# Reading the interface between a minibinder and an Rrf2 family protein

The starting design is an 89-residue helical minibinder that lays its fourth helix along a largely hydrophobic face of an Rrf2 family protein from Negativicutes, with its first two helices alongside.

Target: MQINVTTDYAIRIVLYLAIQNKVTSSKDIAMAMGIPKSYIFKITNKLIAAGIIQRIVGAKGGFILDKRVEEISMYEIFKVMEATVKINRYLEGDDYCKCFEIQNCSLRKFYSMMQSSLENMLKATMIKDVLDINK

Starting binder: GSAAAQADADDDQDEAFDAMVESDLLDMMLQEAAPEDDEEFRELFEEIKQFREDRKNGQENSEERKEARRRLRVRFLFFLIRFMRRISS

Folding the sequences together gives this model.
Amino acid sequence: MQINVTTDYAIRIVLYLAIQNKVTSSKDIAMAMGIPKSYIFKITNKLIAAGIIQRIVGAKGGFILDKRVEEISMYEIFKVMEATVKINRYLEGDDYCKCFEIQNCSLRKFYSMMQSSLENMLKATMIKDVLDINK
Amino acid sequence: GSAAAQADADDDQDEAFDAMVESDLLDMMLQEAAPEDDEEFRELFEEIKQFREDRKNGQENSEERKEARRRLRVRFLFFLIRFMRRISS
């Protein structure tokens, strides 16, 4: 999986909107969650297209969740923000066993286990579970 | 719906999480990515080690244990995300 900083920002946006549970301006989101202004609209546009958040127009406009917190998986957010959910560098292409010692076969198995574990945990972890950590 | 599937998935994912933390994966991650000064990283792995020990002692099925497991799983997920970013950069 190629994990980028905008995925972290997307998770923060969704979490903050869940906590506020009301229409919240992009300025307030950016300030509260420490998200650079240049990233806000790129990320919110993707989240809107995926049906995770919605935009409210007008003077008191902003964003609000478009799904319940128990219905938004971490996997859904990663799929929206990442080009792939696989660890391309270590799981694509060349046969590590062909070019290496037994250690390299073990390393590929390790990263394959990590990828499988990560995907399963992302699918099983809802935004509600993340919110419940602080209770 | 998704809520019912979530509850069933949590039970199944607890078994997958348990299998992962019992594997050599944890030790390999400690060897590969244990920054000397990352207290959060050390704290998380100590909690995982305690979880392994409690499981060996048959203390795995209480409601307190289930909630602690859920919290540990979420914390480990965020660690995996940060770890994968480090090795991908």

On binder helix 4, V74, L77, F78 and I81 cover a patch that includes target M74, F78, M121, L122 and V130. Binder helix 2 leans on target F110 and M114, and helix 1 reaches target S117 and A124.

All structures and binding effects here come from prediction, so they are presumably sensible guesses, but none is a measurement. Each mutant is built on and compared with the baseline, the best design so far. Mutations are always in the binder.

## V74A, F78N and I81L

V74 touches target D129, V130 and I133; F78 meets target M74 and V130; I81 meets target I3 and F78. With these mutations, the binder's predicted hold loosens sharply, and no reliable pose emerges. Lost hydrophobic bulk is a plausible cause, though the mutations cannot be separated.

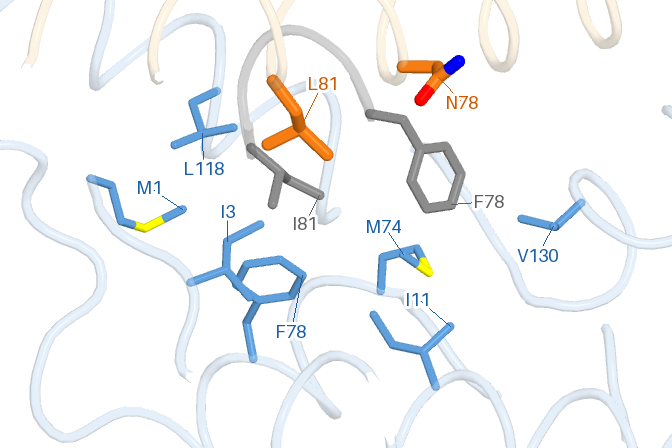
I81L and F78N near target I3, M74, F78 and V130, with old side chains gray, new ones orange and target residues blue. Throughout, dashed lines are the polar contacts of just the one model drawn; only those that persist from model to model count as bonds in the text.

## D10V, I87L and S88E

D10 has no steady partner, I87 rests against target Y111, and S88 grazes target M1. The sequence containing these mutations is predicted to bind about as tightly as the baseline. L87 adds target M114 and E88 hydrogen-bonds to target N88, but binder M20 leaves target S117, perhaps offsetting the gains.

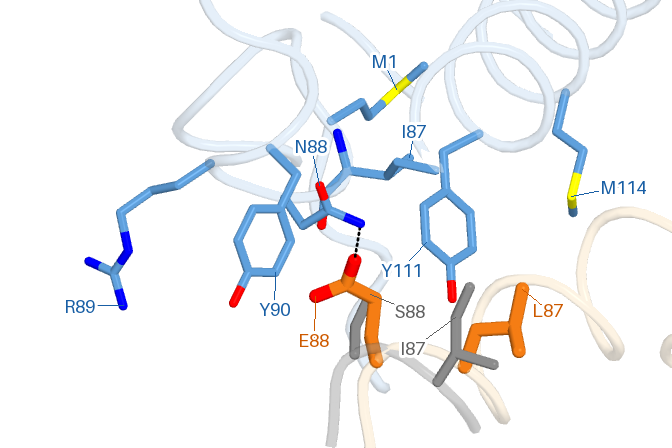
S88E and I87L beside target I87, N88, Y111 and M114.

## R73K

R73 only brushes target M121, A124 and T125. According to the structural model, R73K leaves binding essentially unaffected. The lysine hydrogen-bonds to the target's A124 backbone and forms a salt bridge with D129, possibly gaining little because exposed polar contacts compete with water.

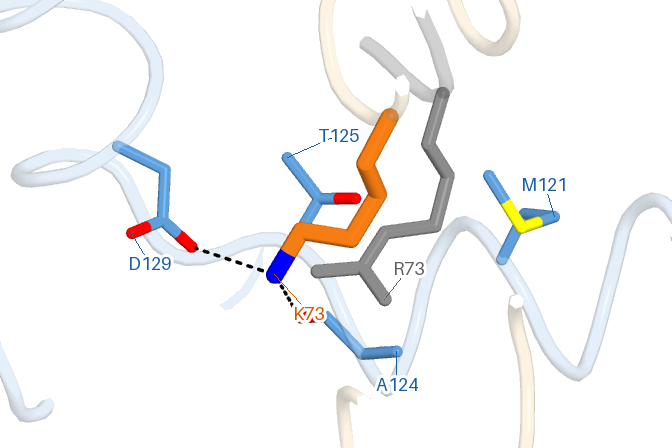
R73K with target M121, A124, T125 and D129.

## Q13R and A33V

Q13 lies against target A124, while A33, in a loop, has no steady partner. On this prediction, the pair would make binding stronger, and it becomes the baseline. R13 extends to target M126, V33 still makes no steady contact, and binder M20 slips off target S117. Arginine's reach may help, though it is not isolated here.

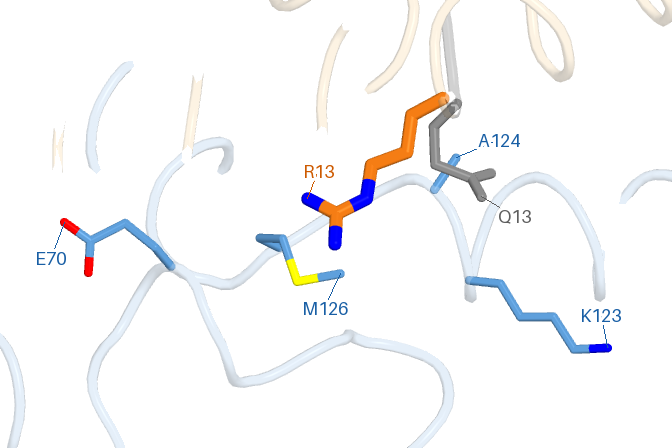
Q13R near target A124 and M126, with the old binder laid onto the new pose.

## A16V, M20T, D24E and F83V

A16 skims target N120 and A124, M20 skims target S117, and D24 skims target M113; F83 contacts target F110 and M114. With these mutations, the modelled hold tightens, and all are carried forward. V16 settles against target N120 and A124, T20 meets target M121, and E24 touches target M113 and forms a salt bridge with K109. V83 keeps only target M114, and binder I81 loses target I3. Together, they probably seat the flanking helices better.

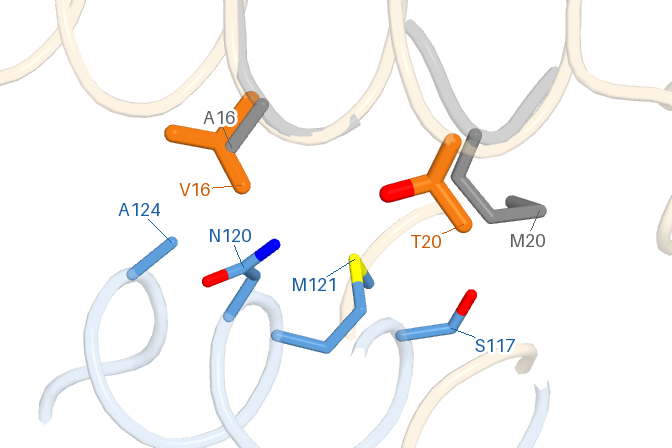
A16V and M20T facing target S117, N120, M121 and A124.

## R73K again

In this baseline, R73 touches target M121, hydrogen-bonds to the A124 backbone and pairs with D129. The sequence containing R73K is predicted to bind more tightly, so the lysine stays. It keeps the polar interactions and gives up target M121, which does not explain the gain. The same mutation was neutral earlier, so background appears to matter.

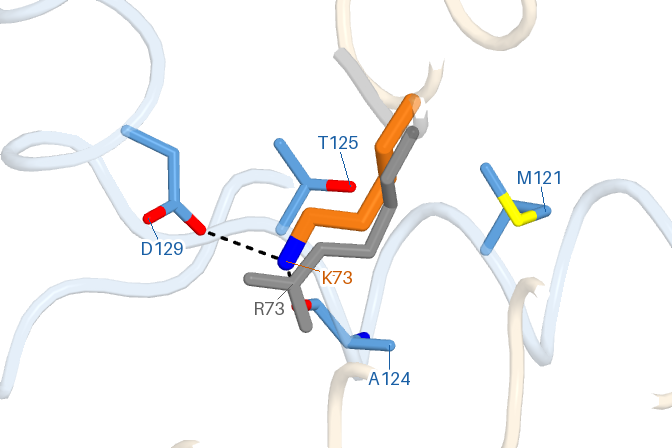
R73K among target M121, A124, T125 and D129.

## R13K and K73M

R13 covers target A124 and M126, and K73 binds the target's A124 backbone and D129. According to the structural model, these mutations decrease binding. K13 takes over the salt bridge to target D129 but leaves M126, while M73 touches target M121. Methionine cannot replace lysine's hydrogen bond, which may contribute to the loss.

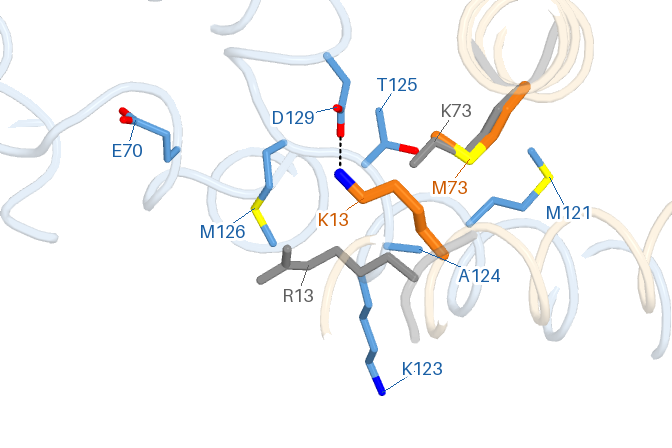
K73M and R13K around target M121, A124, M126 and D129.

## M84A, R85E and I87L

M84 contacts target I3, I87 and L118, R85 grazes target I3, and binder I87 meets target Y111. On this prediction, the set would make binding stronger, and it becomes the baseline. A84 keeps only target I87, E85 rests on target I3, and L87 spans target F110, Y111 and M114. I87L was in a neutral mutant earlier, so it may need its new neighbours; the small alanine could let the helix settle.

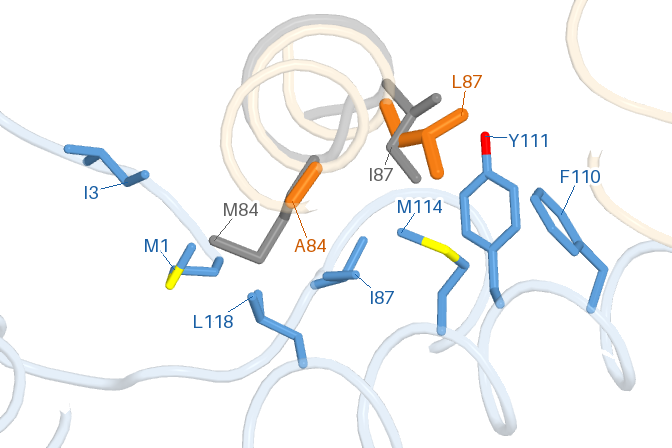
M84A and I87L near target I3, I87, F110, Y111 and M114.

## R13Y, L25Y, V74A and F76Y

R13 meets target A124 and M126, L25 meets target M113 and M114, V74 meets target D129, V130 and I133, and F76 brushes target M121. With these mutations, the predicted hold loosens greatly. Y13 keeps its partners and Y76 rests on target M121, but Y25 loses target M114 and A74 loses target D129. Binder E24 and M28 also leave target K109, suggesting that helix 2 is displaced, perhaps by the bulky Y25.

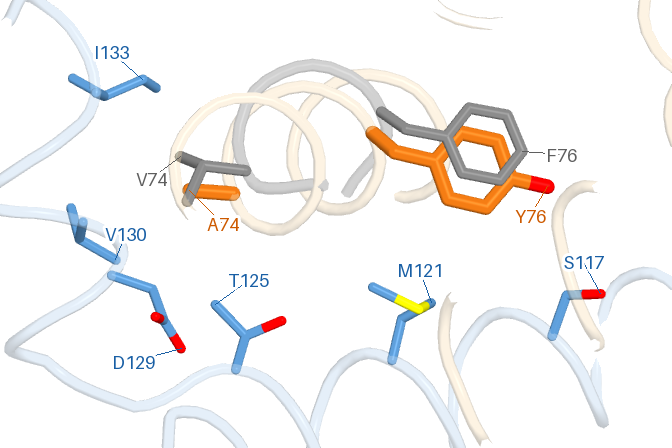
V74A and F76Y beside target M121, D129, V130 and I133.

## F17P and K73R

F17 lies on target M121, and K73 engages the target's A124 backbone and D129. The sequence containing both mutations is predicted to bind far more loosely. P17 makes no steady contact, and R73 trades the polar interactions for target M121. Binder R13 and V16 also lose contacts, as expected if proline distorts helix 1, although the return to arginine may contribute.

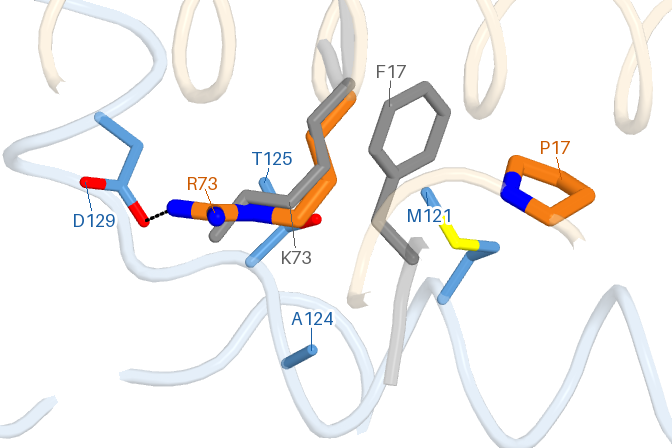
K73R and F17P near target M121, A124 and D129.

## L25M and R71K

L25 touches target M113 and M114, and R71 touches target I133. According to the structural model, the pair decreases binding. Both keep their partners, while M25 adds target S117 and K71 hydrogen-bonds to the target's K135 backbone. These contacts do not account for the decline.

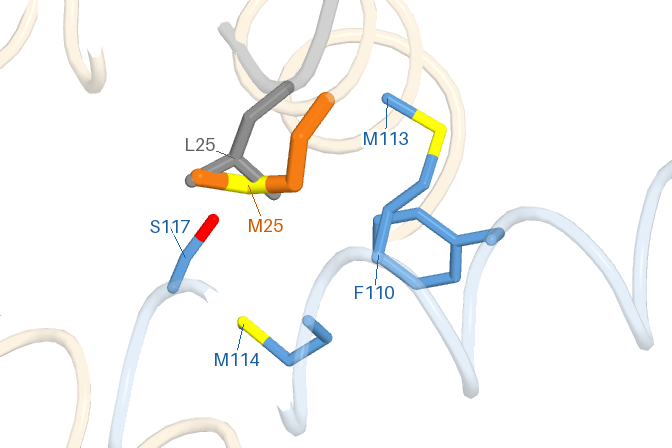
L25M with target F110, M113, M114 and S117.

## L77I and F78Y

L77 nestles among target M74, M121, L122 and T125, and F78 meets target M74 and V130. On this prediction, the pair would make binding much weaker, with no trustworthy pose. Tyrosine may force a hydroxyl into a greasy site, and isoleucine's different branching could add to the misfit.

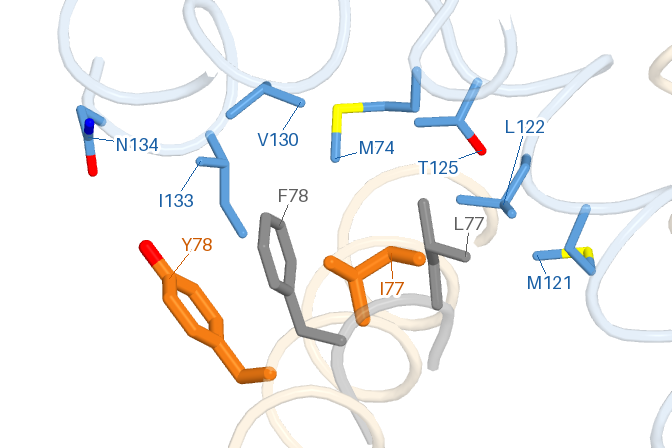
L77I and F78Y near target M74, L122 and V130, with the mutant laid onto the earlier design's pose.

## L77V and E85R

L77 sits among target M74, M121, L122 and T125, and E85 touches target I3. With these mutations, the computed hold is about unchanged, and the baseline stays. V77 loses target M74, while R85 gains a hydrogen bond to the target's I3 backbone and a salt bridge with D8, possibly compensating. Since a β-branched residue is tolerated at 77 here, suspicion for the previous result shifts toward F78Y.

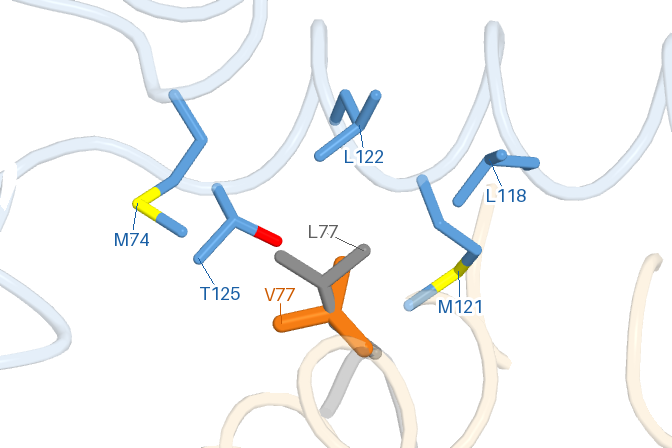
L77V amid target M74, M121, L122 and T125.

## Q6G, E24H, E67D and L87A

Q6 touches target E70, E24 engages target K109 and M113, E67 sits near the like-charged target D132, and L87 spans target F110, Y111 and M114. The sequence containing these mutations is predicted to bind much more loosely. G6, H24 and D67 have no steady partners, and A87 keeps only target Y111. Losing a salt bridge and hydrophobic cover together is a likely reason.

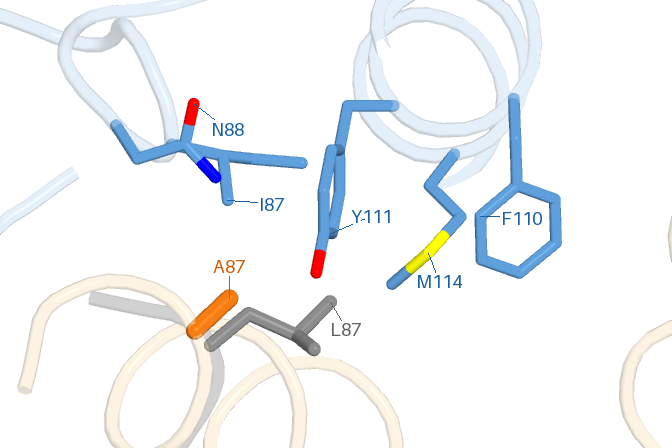
L87A facing target F110, Y111 and M114.

## M28E and L80E

M28 lies across target K109, F110 and M113, and L80 across target M114, L118 and M121. According to the structural model, these mutations greatly decrease binding. E28 makes no steady contact, and binder E24 loses its salt bridge. E80 hydrogen-bonds to target S117 and keeps L118 but leaves the methionines. Charged groups are probably too costly to strip of water on this hydrophobic surface.

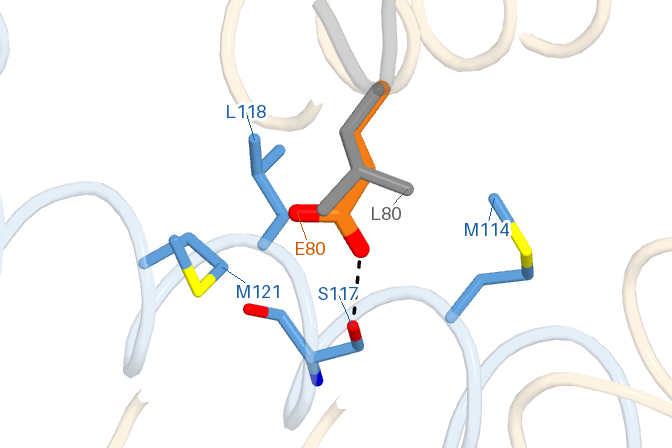
L80E beside target M114, S117, L118 and M121.

## M29E, E32N, L77M and F78N

M29 touches target F110 and M114, and E32 also meets target F110. L77 and F78 share target M74 within the hydrophobic patch. On this prediction, the set would make binding far weaker, and no convincing pose is found. Every mutant replacing binder F78 has lost its pose, which implicates that ring without isolating it.

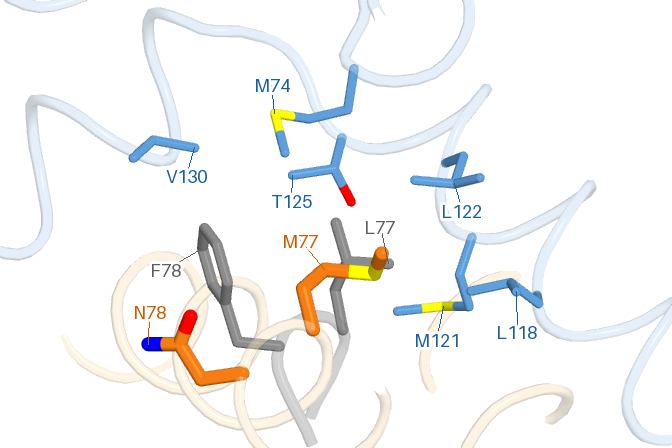
L77M and F78N near target M74, M121 and V130, with the mutant laid onto the earlier design's pose.

## R13E and L80Y

R13 contacts target A124 and M126, and L80 contacts target M114, L118 and M121. With this pair, the predicted hold loosens markedly. E13 has no steady partner. Y80 hydrogen-bonds to target S117 and the M114 backbone but loses M121, while binder E24 and M28 leave target K109. The ring may wedge helix 2 aside, and the charge reversal could also hurt.

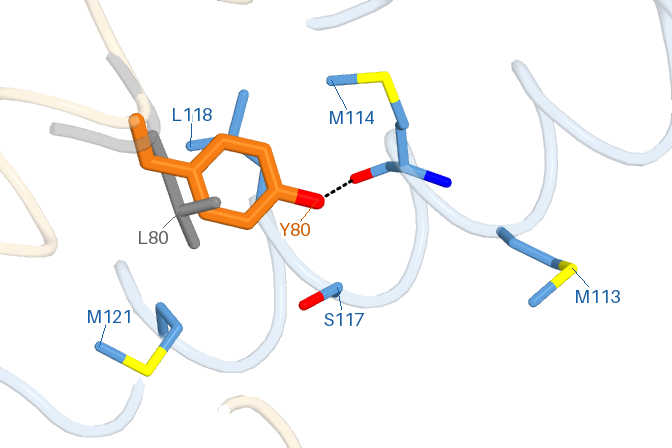
L80Y against target M114, S117, L118 and M121.

## F17V, V33M, I81L and V83L

F17 touches target M121, V33 now reaches target F110, I81 meets target I3 and F78, and V83 meets target M114. The sequence containing these mutations is predicted to bind far more loosely. V17 and L83 keep their partners and L81 adds target M1 and L118, but M33 loses its contact. Binder M29, L80 and E85 also shed contacts, hinting at disturbed packing, though the size of the drop is unexplained.

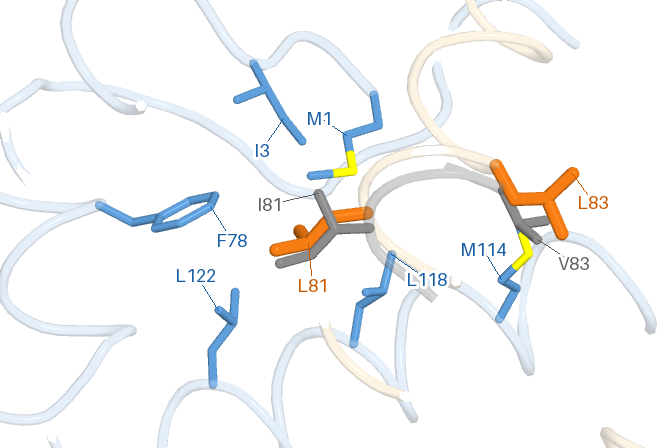
I81L and V83L near target I3, F78, M114 and L118.

## What this target wants from a binder

The best design carries Q13R, A16V, M20T, D24E, A33V, R73K, F83V, M84A, R85E and I87L. It is predicted to bind far better than the starting design, with a confidently modelled interface.

Final binder: GSAAAQADADDDRDEVFDATVESELLDMMLQEVAPEDDEEFRELFEEIKQFREDRKNGQENSEERKEARRRLKVRFLFFLIRVAERLSS

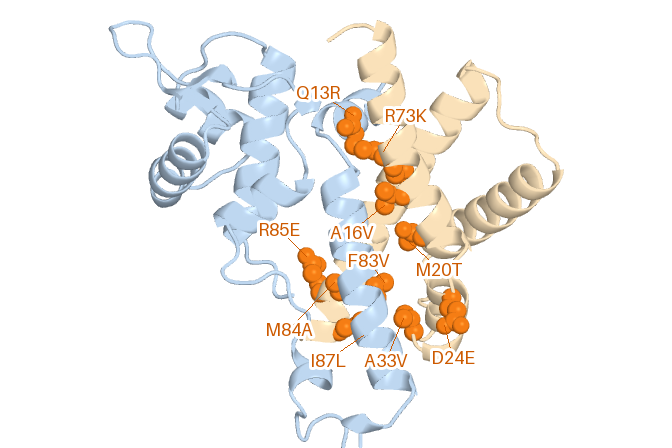
The final complex, with the target pale blue, the binder pale orange and side chains that differ from the start as orange spheres.

The predictions favor a hydrophobic stripe on binder helix 4: valine at 74, leucine or possibly valine at 77, phenylalanine at 78, leucine at 80 and isoleucine at 81. Toward that helix's end, they favor small residues at 83 and 84 with leucine at 87. Binder L25, M28 and M29 cover the target's F110, M113 and M114, while V16, F17 and T20 line its N120, M121 and A124.

At the rim, they favor binder R13 over target M126, E24 opposite target K109, and K73 by target D129 and the A124 backbone. Most of these preferences come from combined mutations, so individual credit is uncertain.

The predictions argue against replacing binder F78, putting charge at 28 or 80, crowding 25 or 80 with tyrosine, or placing proline within helix 1. In these models, extra hydrogen bonds do not make up for a disturbed hydrophobic fit.